Interviewer: The target is the Streptomyces 8-oxo-dGTP pyrophosphatase MutT: MPPEQYAETVMKATAFACLYFTDEHDNPLQLRAVYSRIHPWQLAGGTMDPGERPWETALRECREETGIVFDGPAKLLASVFGQPGREWPYATIGFVFEGGRLTSGQIRSLTLDPAEHDEARVLSMPEWQKLMPRRDFARLEAVVEARRTGTAAFFDSWDWEDQ

The starting nanobody, numbered sequentially, is: EVQLVESGGGLVQPGGSLRLSCAASGFTFSKYRMSWVRQAPGKGLEWIGRIKFNGFTSYNPSLKSLVTISRDNSKNTLYLQMNSLRAEDTATYYCARESPLSPNGFVSPLYMDYWGQGTTVTVSS

Co-folded model of the target and the binder:
Amino acid sequence: MPPEQYAETVMKATAFACLYFTDEHDNPLQLRAVYSRIHPWQLAGGTMDPGERPWETALRECREETGIVFDGPAKLLASVFGQPGREWPYATIGFVFEGGRLTSGQIRSLTLDPAEHDEARVLSMPEWQKLMPRRDFARLEAVVEARRTGTAAFFDSWDWEDQ
Amino acid sequence: EVQLVESGGGLVQPGGSLRLSCAASGFTFSKYRMSWVRQAPGKGLEWIGRIKFNGFTSYNPSLKSLVTISRDNSKNTLYLQMNSLRAEDTATYYCARESPLSPNGFVSPLYMDYWGQGTTVTVSS
Repeated sequence: MPPEQYAETVMKATAFACLYFTDEHDNPLQLRAVYSRIHPWQLAGGTMDPGERPWETALRECREETGIVFDGPAKLLASVFGQPGREWPYATIGFVFEGGRLTSGQIRSLTLDPAEHDEARVLSMPEWQKLMPRRDFARLEAVVEARRTGTAAFFDSWDWEDQ
Repeated sequence: EVQLVESGGGLVQPGGSLRLSCAASGFTFSKYRMSWVRQAPGKGLEWIGRIKFNGFTSYNPSLKSLVTISRDNSKNTLYLQMNSLRAEDTATYYCARESPLSPNGFVSPLYMDYWGQGTTVTVSS
């Protein structure tokens, strides 16, 4: 069997990568999606293009979505596995990287991609808890904890159809 | 109504160059990411590249040296410049508008929600 025929028989996934930023008081930065009422708050990031590595995607999407040129090291805060669902037929693999702390000037100077996001907000964790679906907030909590401890988080329970 | 119409295809000799156009209407073209995709006879779809609202481009690494994507927002037109064409570049070429799907609590995956009907390029002696 040729390798390309065999490759059609194995599990397929798409992948994403993103960067986690805070202000100088460790309040997380998130971006509001223009098209979702269920999962409106997101980290800067996106789907990996063919031939990209996860870190390349994180840097490219961050610059494109926020204008930030991040020059720190590739430090993993979380990895994600999501099962296929009705809205997306493939598994999803994700990488959440450390973006560091932004100054108030950097936050005011963000340049959003209007096709995806119409607002950027920096809020405390209690404020995020009021705005986010419970499972989305739990994932943010794990990222916050990973930065504090230096131990990356792993999620394997994400589901497109989860309410 | 969103419409994407490709043009500029045809017969070209090996080593030649060709510029394809995609005329967009029915949406605010300047605000959307746009992609080129091709399909050779009997083959699957192959992503060529993307251009964002601000002119940033990304390319399939296997095609990066052969193609250039540009846009003219004042004319609502997307372009694909192809150089040093080879017989294996014979395909139907499509433009597509990218749109995000529902997010996963971190990021939204992207999807191509509208496609043109395609323009055929034949590279032959």

Designer: Every structure and change in binding here is predicted, not measured.

Interviewer: In the binder's CDR3, Leu101 touches target Trp88, and Phe106 fills a target pocket including Phe16, Leu43 and Val96. Can I order L101W/F106I without losing binding?

Designer: No, predicted binding drops. No reliable pose emerges, so contacts cannot explain why.

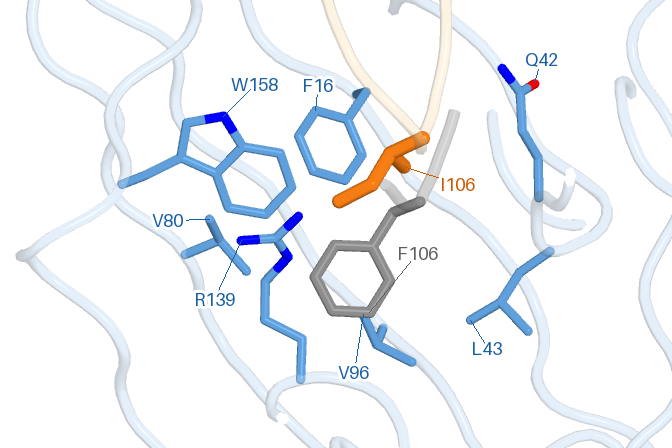
F106I near target Phe16, Leu43 and Val96, with the old side chain gray, the new orange and the target blue. Throughout, dashed lines are the polar contacts of just the one model drawn; the text counts only contacts that most of the models share.

Interviewer: Also in CDR3, Pro103 meets target Ser36, His39 and Gln42, while Leu110 grazes target Thr47 and Trp88. What would you expect from P103L/L110V?

Designer: Expect stronger binding, probably; this becomes the template for further mutations. Leu103 reaches target Glu87 and Trp88, while Val110 stays peripheral. Leucine's hydrophobic contact may outweigh two salt bridges lost elsewhere, though neither mutation is isolated.

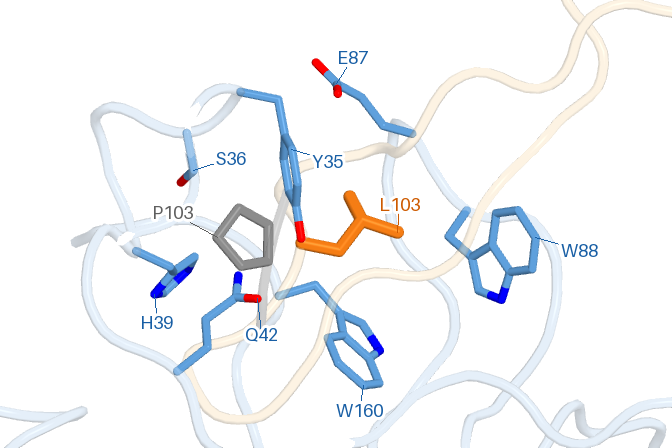
P103L among target Ser36, His39, Glu87 and Trp88.

Interviewer: Binder Val107 lies against target Phe16, Gly45 and Gly46. Does changing it along with that leucine, L103I/V107Y, affect binding?

Designer: It doesn't appear to in the predictions, so the template stays. Ile103 keeps only target Trp88, while Tyr107 trades target Gly45 for Thr47 and Thr92. Gains and losses may cancel.

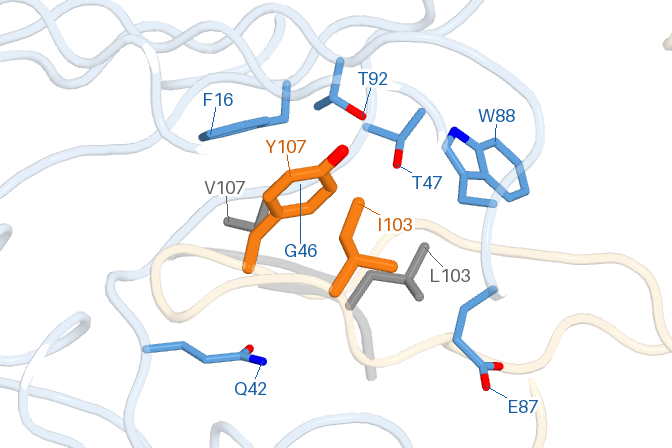
L103I/V107Y with target Phe16, Thr47, Trp88 and Thr92.

Interviewer: CDR2's Arg50 forms a salt bridge with target Asp49, near target Arg60. Is R50N/V107L a stronger or weaker binder?

Designer: Weaker, as modelled. Asn50 makes no steady contact, and Leu107 loses target Phe16. Either loss could matter.

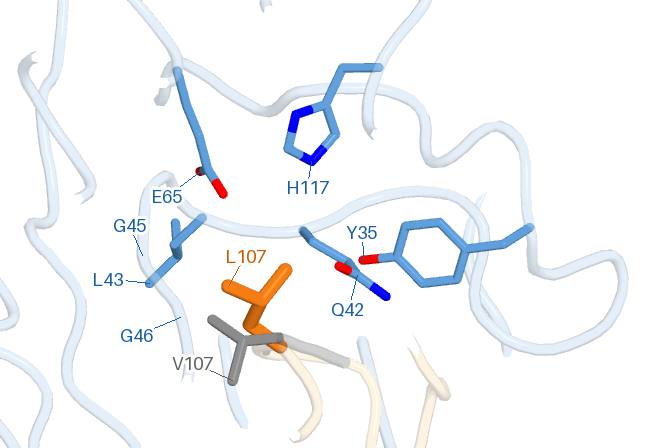
V107L beside target Gly45 and Gly46.

Interviewer: Would binding be better or worse after replacing only that arginine, with R50Y?

Designer: Worse, by prediction. Tyr50 hydrogen-bonds to target Arg60 and Glu64, but the Asp49 bridge disappears. That charge pair seems worth having despite the like charge nearby.

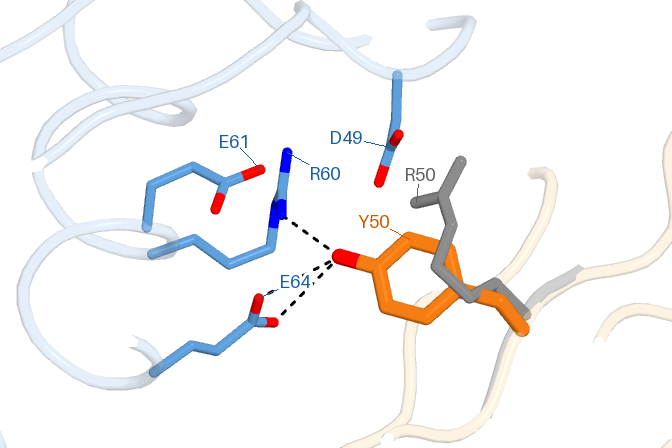
R50Y with target Asp49, Arg60 and Glu64.

Interviewer: In CDR2, Phe53 rests on target Asp113 and Pro114, and Phe56 on target Glu64. Can I safely order F53Q/F56H?

Designer: Yes, predicted binding holds steady, leaving the template unchanged. Gln53 shifts to target Ala115 and Glu116, and His56 has no stable partner. Neither phenylalanine seems indispensable, although new CDR3 contacts may compensate.

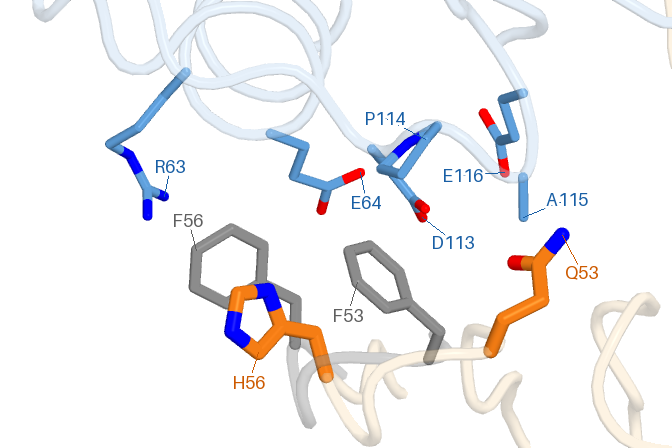
F53Q/F56H near target Glu64, Asp113, Ala115 and Glu116.

Interviewer: What would you expect from F53A, removing the ring beside target Asp113 and Pro114?

Designer: Expect much stronger binding; this is the new template. Ala53 hardly reaches the target, but binder Asn54 now hydrogen-bonds to target Asp113, and Phe56 adds target Arg63. Removing bulk probably lets these neighbours settle closer.

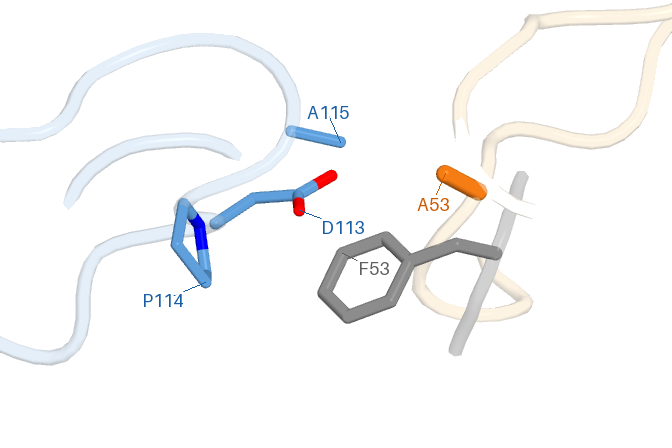
F53A beside target Asp113, Pro114 and Ala115.

Interviewer: CDR3's Tyr111 leans on target Trp88. Tell me whether Y111V affects binding.

Designer: Computed binding is similar, so tyrosine stays. Valine keeps that contact, suggesting the ring is unnecessary.

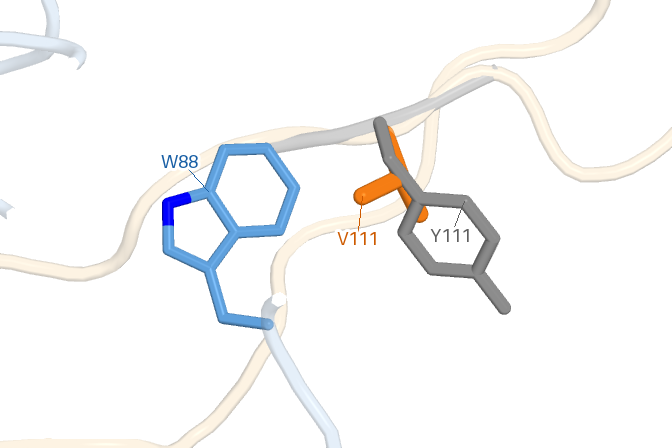
Y111V beside target Trp88.

Interviewer: CDR3's Ser102 touches and hydrogen-bonds to target Ser36. Would you call S102G stronger or weaker?

Designer: Neither; the prediction is comparable, and serine stays. Glycine bonds to the same residue through its backbone, which may make the side chain dispensable.

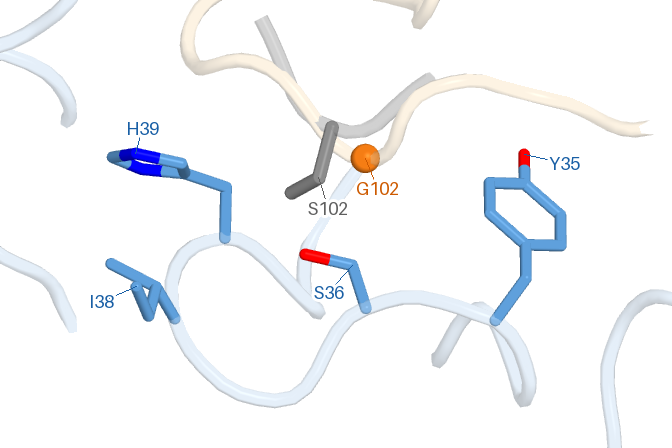
S102G near target Tyr35, Ser36 and His39.

Interviewer: Binder Phe56 now covers target Arg63 and Glu64. Better or worse after F56D?

Designer: Worse, according to the model. Asp56 only brushes target Glu64. It offers less packing surface, and the two negative charges may repel.

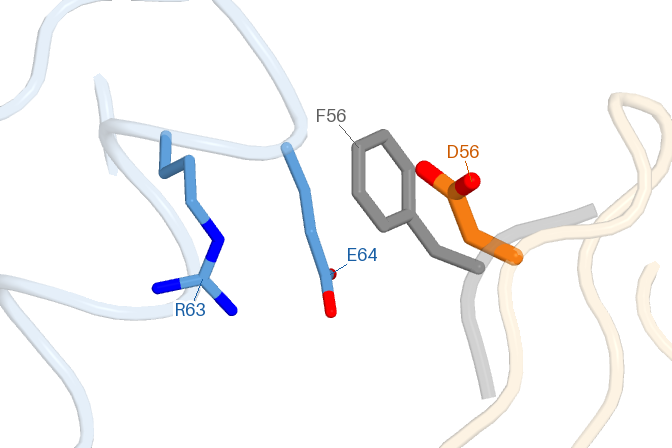
F56D beside target Arg63 and Glu64.

Interviewer: CDR2's Thr57 skims target Glu64. Can I order T57P/S102G without worrying?

Designer: No, predicted binding falls sharply. Pro57 has no steady contact, while Gly102 still bonds to target Ser36. Since S102G alone is neutral, proline is the likely cause, perhaps by distorting the CDR2 backbone.

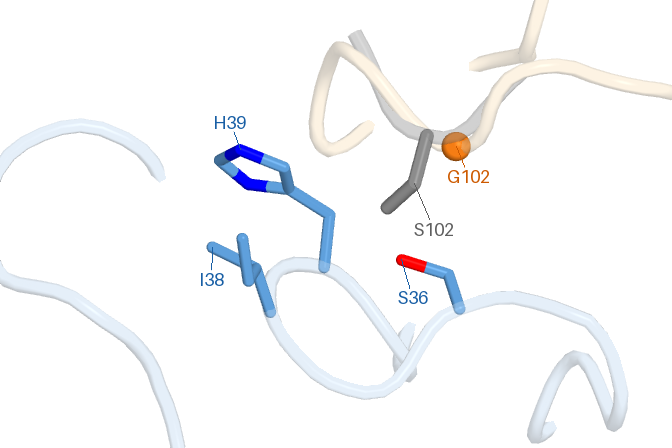
S102G with target Ser36, Ile38 and His39.

Interviewer: Binder Phe106 fills its pocket and pairs backbones with target Leu43; Val110 grazes target Thr47 and Trp88. What would you expect from F106H/V110L?

Designer: Expect weaker binding, likely. His106 touches target Phe16 and hydrogen-bonds to target Arg139 but loses the rest of the pocket, while Leu110 remains marginal. Lost hydrophobic burial is plausible, though both mutations could contribute.

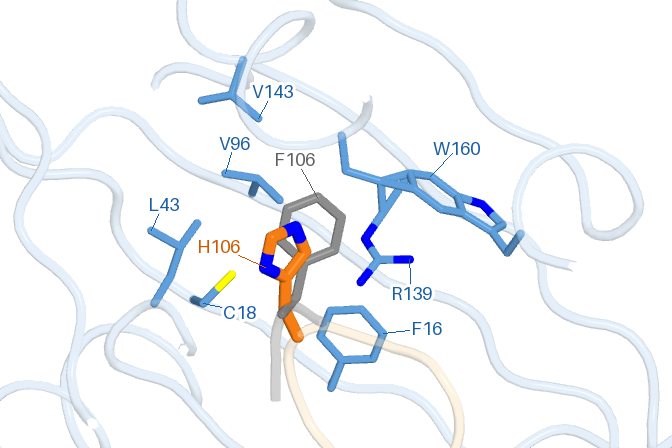
F106H among target Phe16, Leu43 and Arg139.

Interviewer: Tell me whether F106E, alone in that pocket, affects binding.

Designer: It seems to: modelled binding weakens. Glu106 forms a salt bridge with target Arg139, which apparently cannot repay the lost packing and backbone bond.

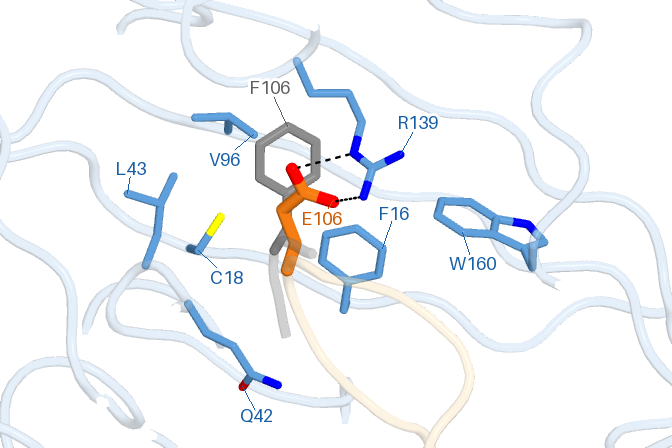
F106E among target Phe16, Val96 and Arg139.

Interviewer: Binder Val110 still scarcely reaches target Thr47 and Trp88. Is V110F stronger or weaker?

Designer: Stronger, by prediction, and it becomes the template. Phe110 lies against target Tyr35, while binder Asn104 gains contacts with target His39 and Trp158. The ring probably reaches an aromatic surface that smaller side chains miss.

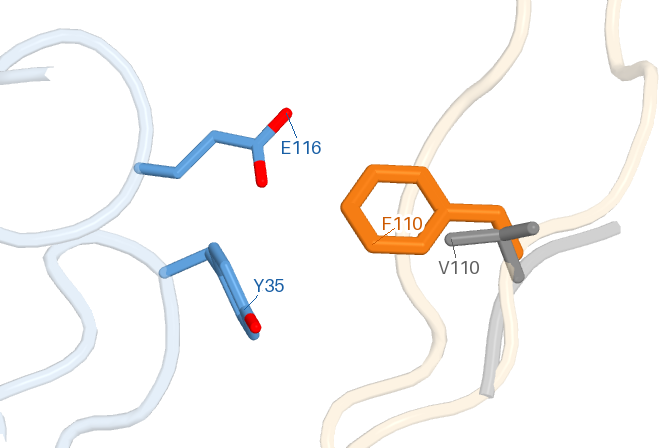
V110F near target Tyr35 and Glu116.

Interviewer: The pocket around binder Phe106 now includes target Trp158. Better or worse after F106W?

Designer: Neither, expected binding is similar, so phenylalanine stays. Tryptophan preserves the same contacts and backbone bond, suggesting the pocket accepts either large aromatic.

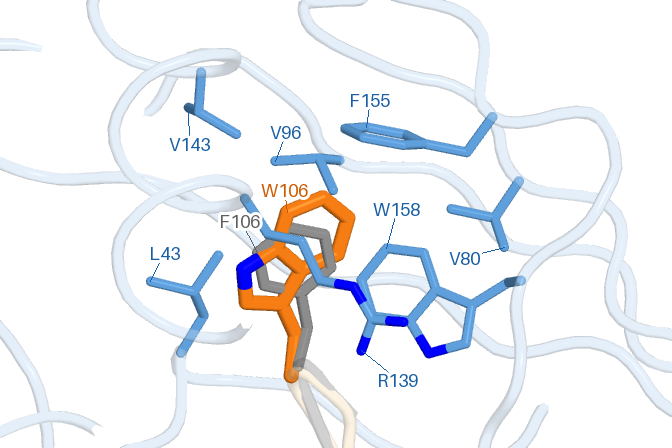
F106W among target Leu43, Val96, Phe155 and Trp158.

Interviewer: CDR3's Pro109 touches target Trp88. Can I order P109Y without losing binding?

Designer: Yes, computed binding holds, though the template keeps proline. Tyr109 adds target Phe16, Thr47 and Thr92, but binder Leu103 and Asn104 lose contacts, perhaps offsetting the gain.

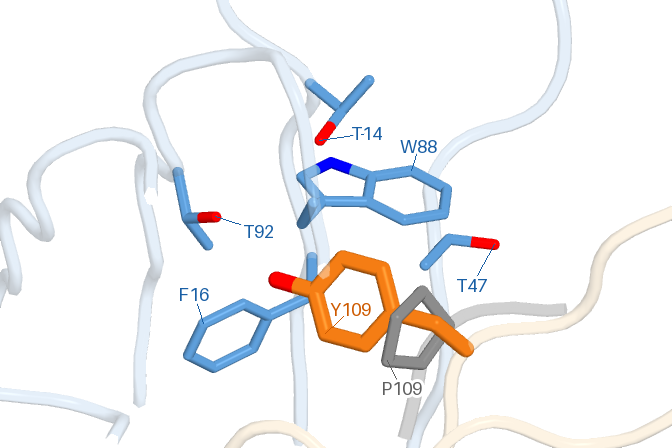
P109Y with target Phe16, Thr47, Trp88 and Thr92.

Interviewer: CDR3's Pro100 and Ser108 both touch target Tyr35, and the serine hydrogen-bonds to target Gln42. What would you expect from P100D/S108T?

Designer: Expect weaker binding. Asp100 keeps target Tyr35; Thr108 loses it but still bonds to target Gln42. Binder Asn104 loses backbone bonds to target Trp158 and Trp160, so either mutation may be shifting the loop.

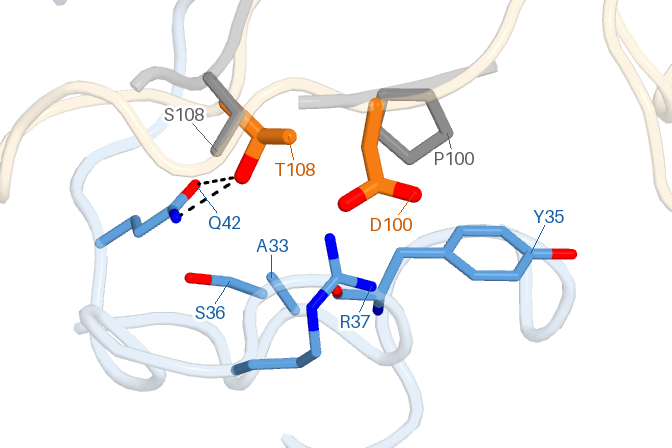
P100D/S108T near target Tyr35 and Gln42.

Interviewer: Binder Phe110 sits against target Tyr35. Does F110L affect binding?

Designer: It seems to: predicted binding weakens greatly. Leu110 merely skims target Thr47 and Trp88, and binder Asn104 loses target His39 and its backbone bond to target Trp158. The ring may therefore support the loop as well as make its own contact.

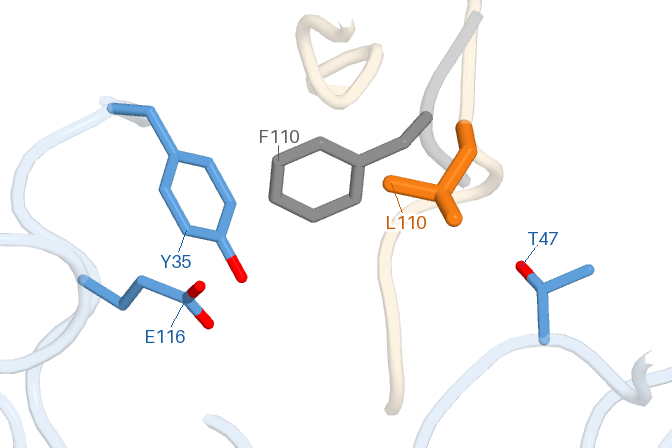
F110L near target Tyr35 and Thr47.

Interviewer: Which design is best overall?

Designer: The one carrying F53A/P103L/L110F relative to the start, with far better predicted binding: EVQLVESGGGLVQPGGSLRLSCAASGFTFSKYRMSWVRQAPGKGLEWIGRIKANGFTSYNPSLKSLVTISRDNSKNTLYLQMNSLRAEDTATYYCARESPLSLNGFVSPFYMDYWGQGTTVTVSS

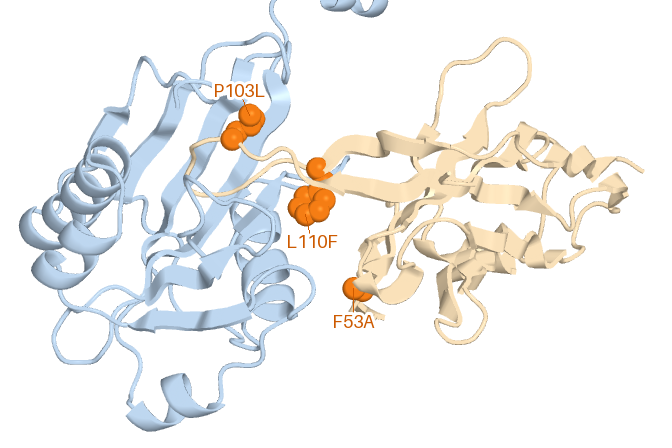
The final complex, with the target pale blue, the binder pale orange and the F53A/P103L/L110F side chains as orange spheres.

Interviewer: What does this target want from a binder?

Designer: In CDR3, the predictions favor phenylalanine or tryptophan at 106 for the hydrophobic pocket, and phenylalanine at 110 against target Tyr35. Leu103, which ends up against target Trp160, is favored only as part of a paired mutation. Binder Asn104 and Ser108 supply hydrogen bonds around these anchors.

In CDR2, they favor arginine at 50 opposite target Asp49, a small residue at 53, and phenylalanine over aspartate at 56. Binder Arg33 and Lys52 add salt bridges to target glutamates. Positions 102, 109 and 111 tolerate the substitutions tried, without gain.

They argue against polar or charged residues at 106, leucine at 110, losing Arg50 and, probably, proline at 57.